# Mutational analysis of a nanobody designed against a Chloroflexota TIR domain-containing protein

Target sequence: MTRTVFLSFAAEDQWLASALRSEAEHRGGGLEFRDSAVWEPFGRARRAHVERLLRACSATICLVGKTTWRSDAVNWEIRKSRQLGKRVIAVRLSPEVSRFPEALIKPGVTVLPRDIEEVARALDVAA

Starting nanobody (VHH) sequence: QVQLVESGGGSVQAGGSLRLSCAASGNISGIVRMGWFRQGPGKEREGVASIIRSTGTTYYTDSVKGRFTISQDNAKNTIYLQMNSLKPEDTAMYFCAGDARRRDPLGSGKSTFYWGRGTQVTVSS

The two are predicted to dock like this:
């Protein structure tokens, strides 16, 4: 079963997000990622586009790097994902990451290491 | 089609140095960023350092800052990772990677991220 998942991340982490997408593709295990172009200004048009993407995805992953906590776009995307009833999980991009977006912080949020197999397991309904 | 070939791995004592190289070939004009990931025994793959080809701007993960230096020779389509003051914790398979521009801003297209085969670095105490 293929899971289409929205990736939310800060602009400087795009290279790490691209790497994770490539790992999922090479894994060949039914994970497909979507994201928005982080180079677009965070305004009405971008928010409308992201909402359309979120509605088509079954879950949202927040990739948490050093500056992700202060990204207005990431915080909005997480809040919007929750409003649309989408599951939200966090992936730390490195072990040193300790600060999380405010919208992400709630009891019981799943936080995973950067490991495509753990991500796939967490998103499988049967697992 | 892009091919990345790493070299320069090996075994050294703690405190030693190694220099990794990664030569890129094929249709490399679209690659905007190159760099290094590593994966240690029983650990997840992590980013180490990267460089933007057009500007030379560098990025490092915190655990290697001040010890590792990434550089490029664009005439040879090669990047380097100078690794100084090596620690046993730096033991890993080191992968060269190249990030090409995304072709679809909706994120539905094929991956444009290329991996090398990796080169082993082993640091003994």

The target is a TIR domain-containing protein from a Chloroflexota bacterium. The starting nanobody lies against the target helix bearing W15, L16, S18, A19, R21, S22 and E25, with outlying contacts to D35, H49, K66 and R114. Both its framework and its CDR loops take part. Residues are numbered sequentially along each chain, without an antibody numbering scheme.

All structures and mutational effects described here are computational predictions, not measurements. Each variant is made from, and compared with, the best design so far, called the template.

## F113M

In CDR3, F113 rests against target W15, S18, A19 and S22, and its backbone hydrogen-bonds to S22. The methionine variant is a better predicted binder and becomes the template. M113 keeps the same neighbours without the hydrogen bond, and the pose shifts. Nanobody R33 reaches target Q14, the W36 backbone bonds to target W15, and E44 pairs with target R114. Nanobody R102 loses its salt bridge to target D35, but like-charge encounters with target R21 and K66 also disappear. A flexible hydrophobic side chain may let the whole nanobody settle more comfortably.

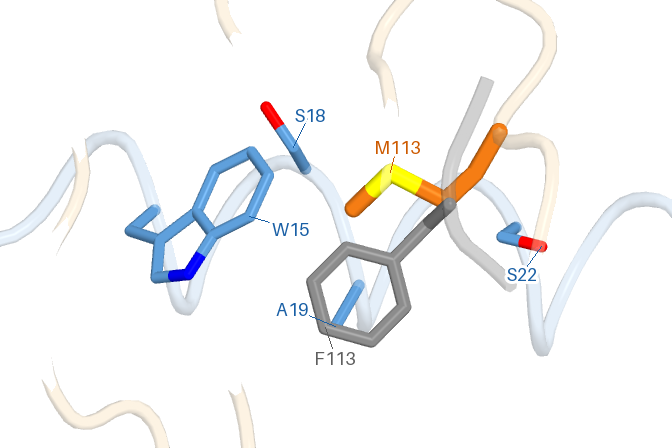
F113M beside target W15, S18, A19 and S22, with the old side chain gray, the new one orange and target residues blue. The close-ups each come from a single predicted structure, whose polar contacts are dashed; some don't hold up in repeat predictions, and the text doesn't count them.

## S108R

S108 in CDR3 makes a backbone hydrogen bond to target R34. Arginine here is predicted to be neutral, so serine stays. R108 leans on target R34 and nanobody K110 meets target E25, while nanobody D62 nears the like-charged target E12. These gains and costs may cancel.

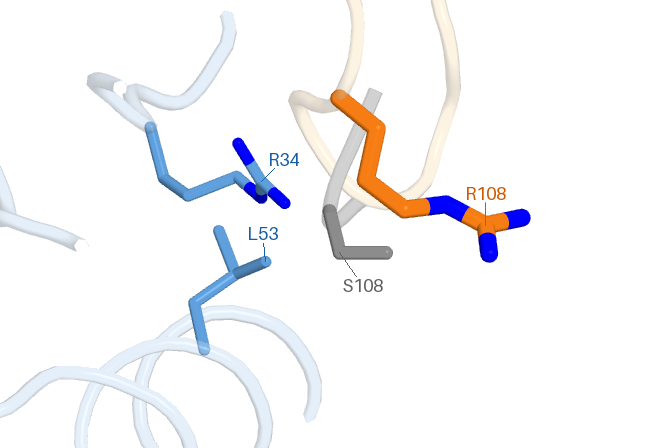
S108R with target R34 and L53.

## L106D

The backbone of CDR3 residue L106 hydrogen-bonds to target H49. With aspartate, the design comes out level in the prediction, and the template is unchanged. D106 only grazes target R34, H49 and L53. Tolerance of so different a side chain suggests that this position contributes little.

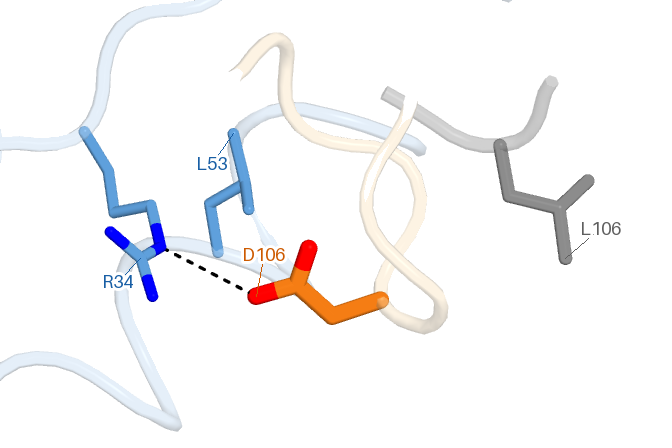
L106D near target R34 and L53, with the old binder superposed on the new pose.

## V32L

V32 in CDR1 is in marginal contact with target W39. The leucine variant is neither a better nor a poorer predicted binder and is not retained. L32 finds no lasting partner. Nanobody R33 gains a hydrogen bond to target Q14, whereas D62 loses its salt bridge to target K66, plausibly an even exchange.

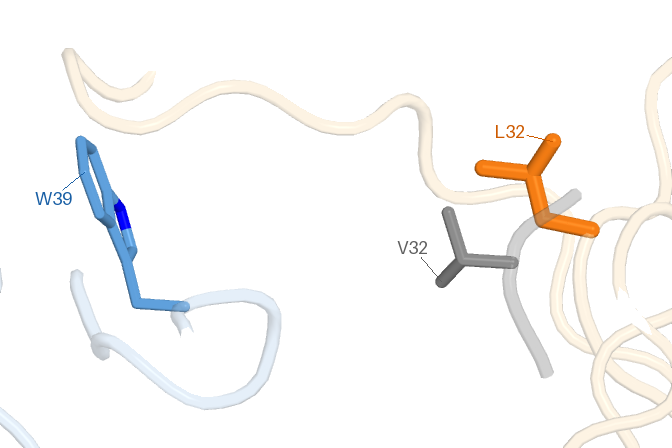
V32L with target W39.

## M34F

CDR1 residue M34 just brushes target W15. Phenylalanine is predicted to be strongly deleterious, and methionine is kept. The variant has no reliable pose to inspect. This position usually points into the nanobody core, so a rigid ring might distort the surface presented to target W15.

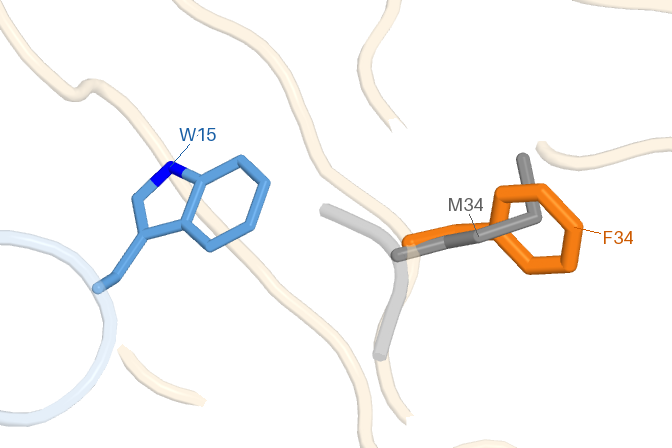
M34F with target W15.

## S50R

S50 in CDR2 sits against target W15. The arginine variant comes out far behind in the prediction and is discarded. The nanobody can no longer be placed with confidence, perhaps because a long, charged side chain cannot fit where serine meets the indole ring.

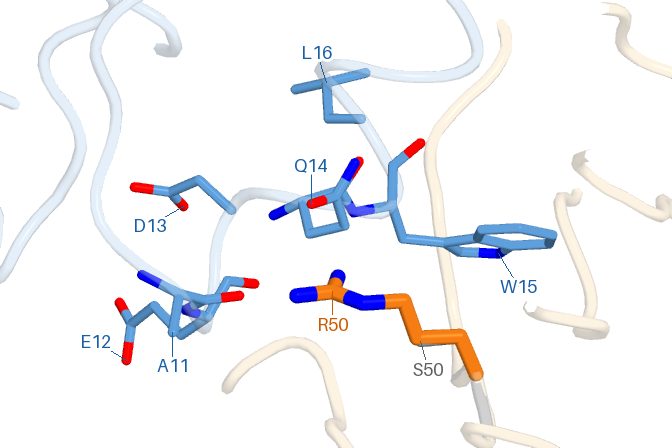
S50R superposed on the earlier design's pose, alongside target residues A11 through L16.

## R33S

In CDR1, R33 lies along target Q14 and W15. Shortening it to serine gives a much poorer predicted binder, leaving the template as it is. No well-defined complex emerges. Arginine's aliphatic stem probably supplies nonpolar surface that a small polar residue cannot replace.

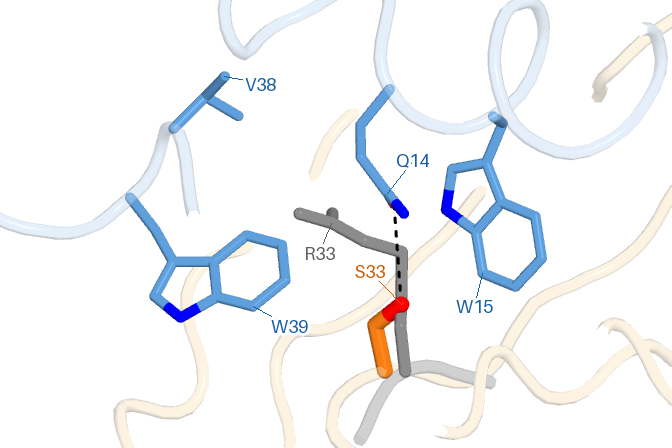
R33S with target Q14, W15, V38 and W39.

## D99E

D99 in CDR3 touches target S18 and hydrogen-bonds to it. Lengthening it to glutamate is predicted to be neutral, and aspartate remains. E99 preserves both the charge and the hydrogen bond, which likely explains the tolerance. Nanobody R33 adds a hydrogen bond to target Q14, while Y59 leaves target A11.

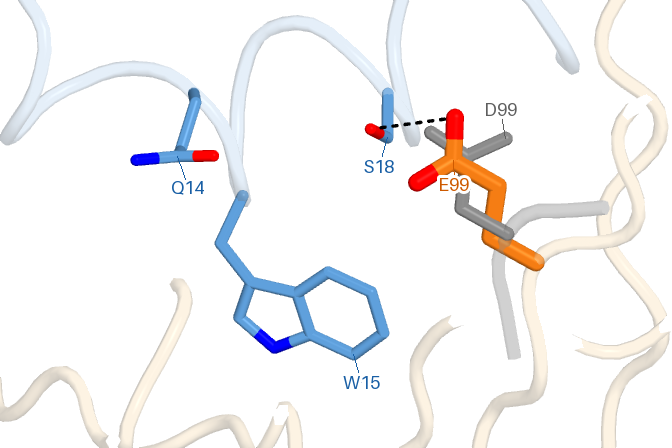
D99E with target Q14, W15 and S18.

## R101Y

R101 in CDR3 forms a salt bridge with target D35 and contacts target W39, although it lies near the positive target R21. The tyrosine variant comes out behind in the prediction and is dropped. Y101 makes no consistent contact with the target. The salt bridge and packing appear to be worth more than relief from the charge repulsion.

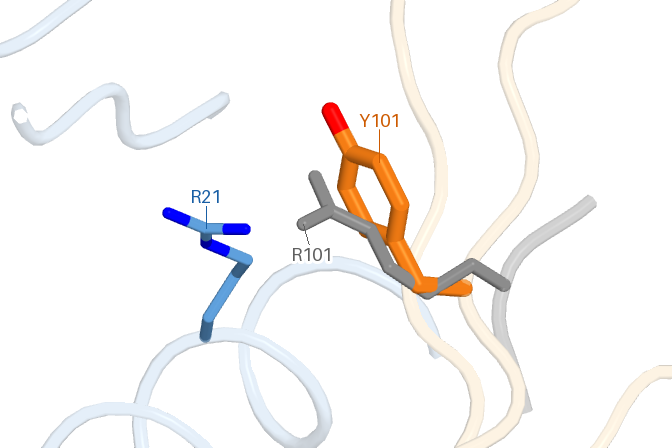
R101Y near target R21, with the old binder superposed on the new pose.

## R33I

Nanobody R33, still against target Q14 and W15, is next replaced by isoleucine. This mutation is predicted to be beneficial, making F113M+R33I the template. I33 keeps both partners and adds target W39, although nanobody F37 parts from target L16, and M113 and W115 from target A19. Taken with the serine result, this suggests that the position needs nonpolar bulk near the target's tryptophans and can do without a positive charge.

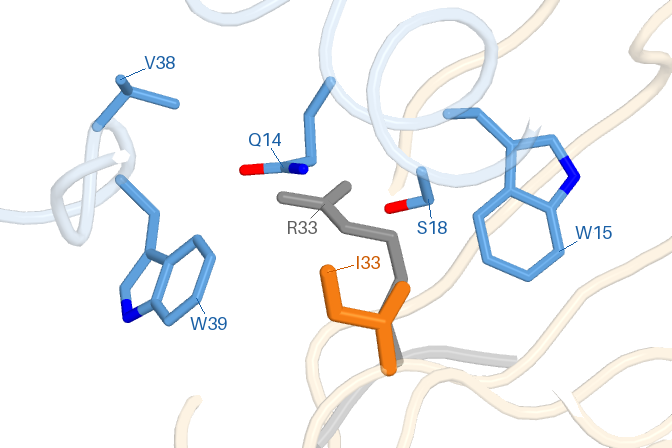
R33I with target Q14, W15, S18, V38 and W39.

## G35W

G35 in CDR1 makes only glancing contact with target W15. Introducing tryptophan yields a far poorer predicted binder, so glycine is retained. The variant lacks a dependable pose. The absence of a side chain here may leave room for target W15, which a second indole would crowd out.

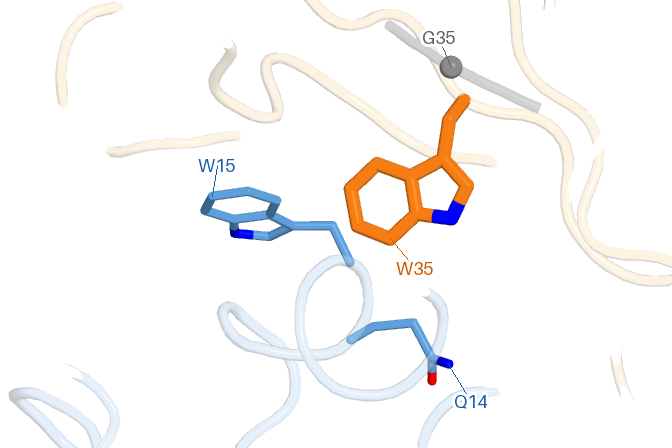
G35W with target Q14 and W15.

## K110G

In the current template, CDR3 residue K110 forms a salt bridge with target E32. The glycine variant draws level in the prediction and is not carried forward. G110 skims target R21 and R34. Nanobody S111 gains a hydrogen bond to target R21, while D104 loses a salt bridge to target R34 and L106 leaves target L53 and A56. The loop seems able to trade one set of contacts for another.

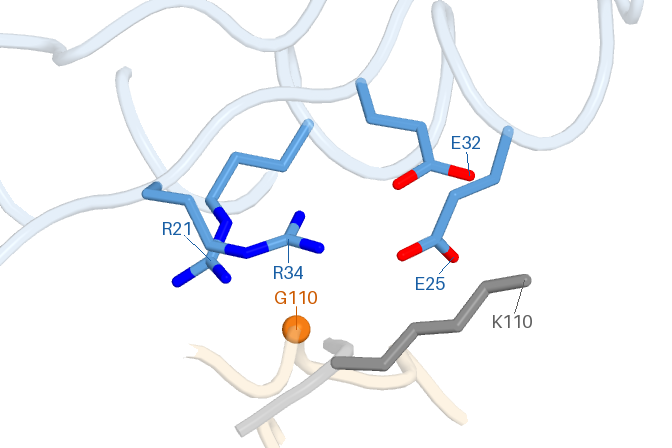
K110G with target R21, E25, E32 and R34.

## S108N

Nanobody S108 now rests on target L53. Asparagine is predicted to be neutral, and the template stands. N108 hydrogen-bonds to the backbone of target D35 and touches target H49. As with arginine, new contacts bring no net advantage, suggesting a permissive position at the rim of the interface.

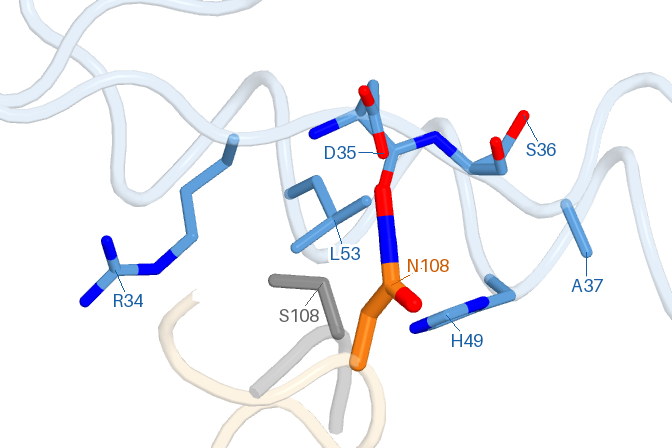
S108N with target R34 through A37, H49 and L53.

## S111G

S111 in CDR3 lies against target R21. The glycine variant comes out ahead in the prediction, and the template becomes F113M+R33I+S111G. The G111 backbone hydrogen-bonds to target R21, which also gains a salt bridge from nanobody D99. Nanobody G109 makes a main-chain hydrogen bond with the target D35 backbone. Glycine's small size and conformational freedom probably allow a closer fit, outweighing the approach of nanobody K110 to the like-charged target R34 and the departure of L106 from target L53.

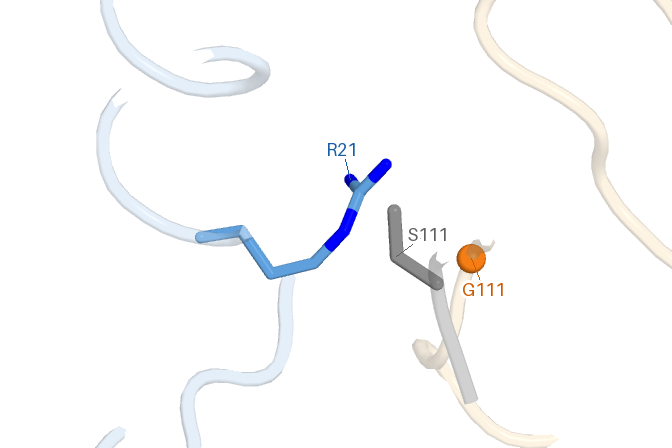
S111G with target R21.

## G111E

Nanobody G111, whose backbone bonds to target R21, is changed to glutamate. The mutation is predicted to be strongly deleterious and is not adopted. E111 does form a salt bridge with target R21, but it also approaches the acidic target D35. The bond from nanobody G109 to that residue is lost, as is K110's contact with target R34. The new ion pair apparently cannot repay the repulsion and the disturbed loop.

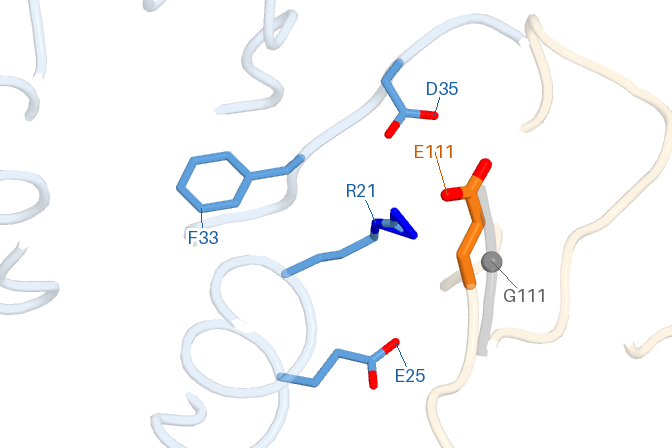
G111E with target R21, E25, F33 and D35.

## S50Q

Glutamine is placed at nanobody position 50, where serine abuts target W15. The result is a much poorer predicted binder, and serine stays. Q50 contacts target Q14 and W15 and hydrogen-bonds to the W15 backbone, yet nanobody G111 loses its bond to target R21. The longer side chain may displace the nanobody enough to loosen CDR3.

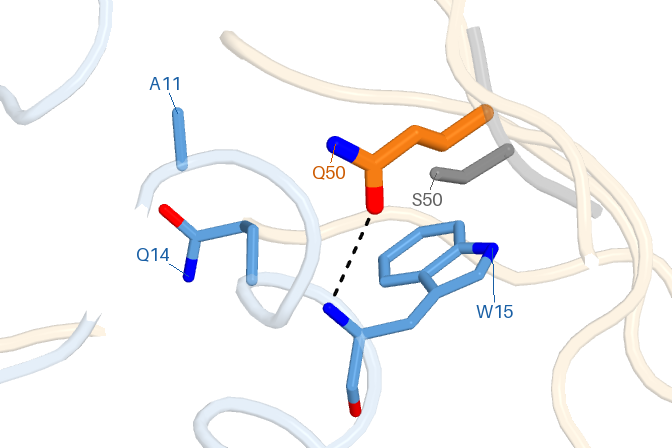
S50Q with target A11, Q14 and W15.

## G111L

Leucine now replaces nanobody G111, the backbone partner of target R21. This variant comes out behind in the prediction, so glycine remains. L111 lies against target R21 without the hydrogen bond. Although nanobody W115 gains packing with target S22, G109 again releases target D35 and K110 no longer rests on target R34. Since serine, glutamate and leucine all trail glycine, a side chain here probably obstructs the loop's approach.

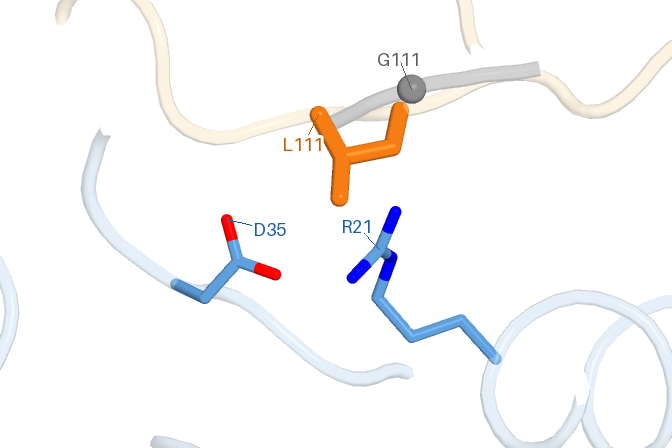
G111L with target R21 and D35.

## S50D

Nanobody S50, in contact with target W15, is mutated to aspartate. The change is predicted to be highly deleterious, and the template is kept. D50 still touches target W15 and hydrogen-bonds to target Q14, but the bond between nanobody G111 and target R21 again disappears. Positive, neutral and negative replacements all fare badly at position 50, so size is the likeliest common cause.

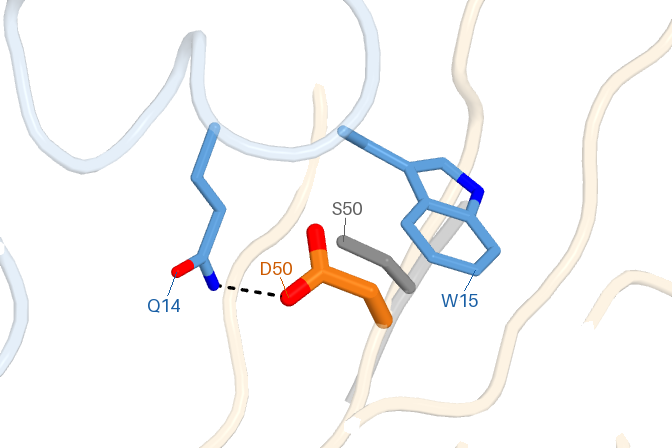
S50D with target Q14 and W15.

## F113M+R33I+S111G

The best design overall carries F113M+R33I+S111G. It is a far better predicted binder than the starting nanobody, and its interface is modelled with confidence.

Final nanobody sequence: QVQLVESGGGSVQAGGSLRLSCAASGNISGIVIMGWFRQGPGKEREGVASIIRSTGTTYYTDSVKGRFTISQDNAKNTIYLQMNSLKPEDTAMYFCAGDARRRDPLGSGKGTMYWGRGTQVTVSS

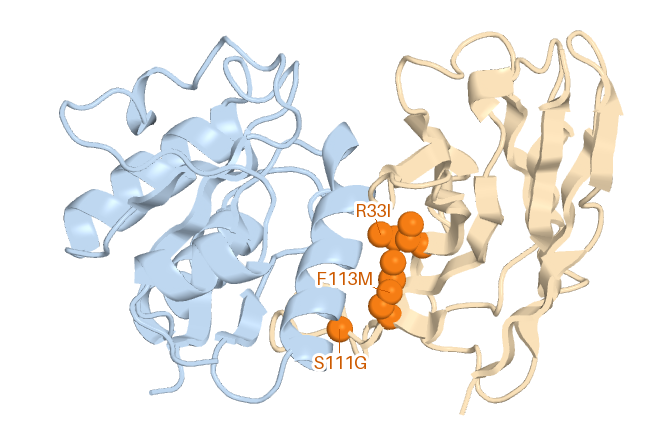
The whole final complex, with the target pale blue, the nanobody pale orange and side chains that differ from the start as orange spheres.

The predictions favor a binder that fits closely around target W15. Nanobody I33, F37, S50, A97 and M113 surround this residue, and the backbones of W36 and A49 hydrogen-bond to it. Among the residues tried, position 33 does best with a branched hydrophobic side chain that also reaches target W39, and position 113 with flexible methionine. Positions 35 and 50 appear to need small residues, and methionine is preferred to an aromatic ring at 34.

They also favor a polar CDR3 patch against target R21 and D35. On the nanobody, this calls for an acid at 99 to engage target S18 and R21, arginine at 101 to pair with target D35, and glycine at 111 so that the loop can bond through its backbone. Nanobody positions 32, 106, 108 and 110 tolerate the mutations tried without benefiting from them.

The changes to avoid, by these predictions, are added bulk at nanobody positions 34, 35, 50 and 111, a small polar residue at 33, and loss of the salt bridge at 101. A new hydrogen bond or ion pair is not enough when it comes at the expense of the backbone contacts between CDR3 and the target.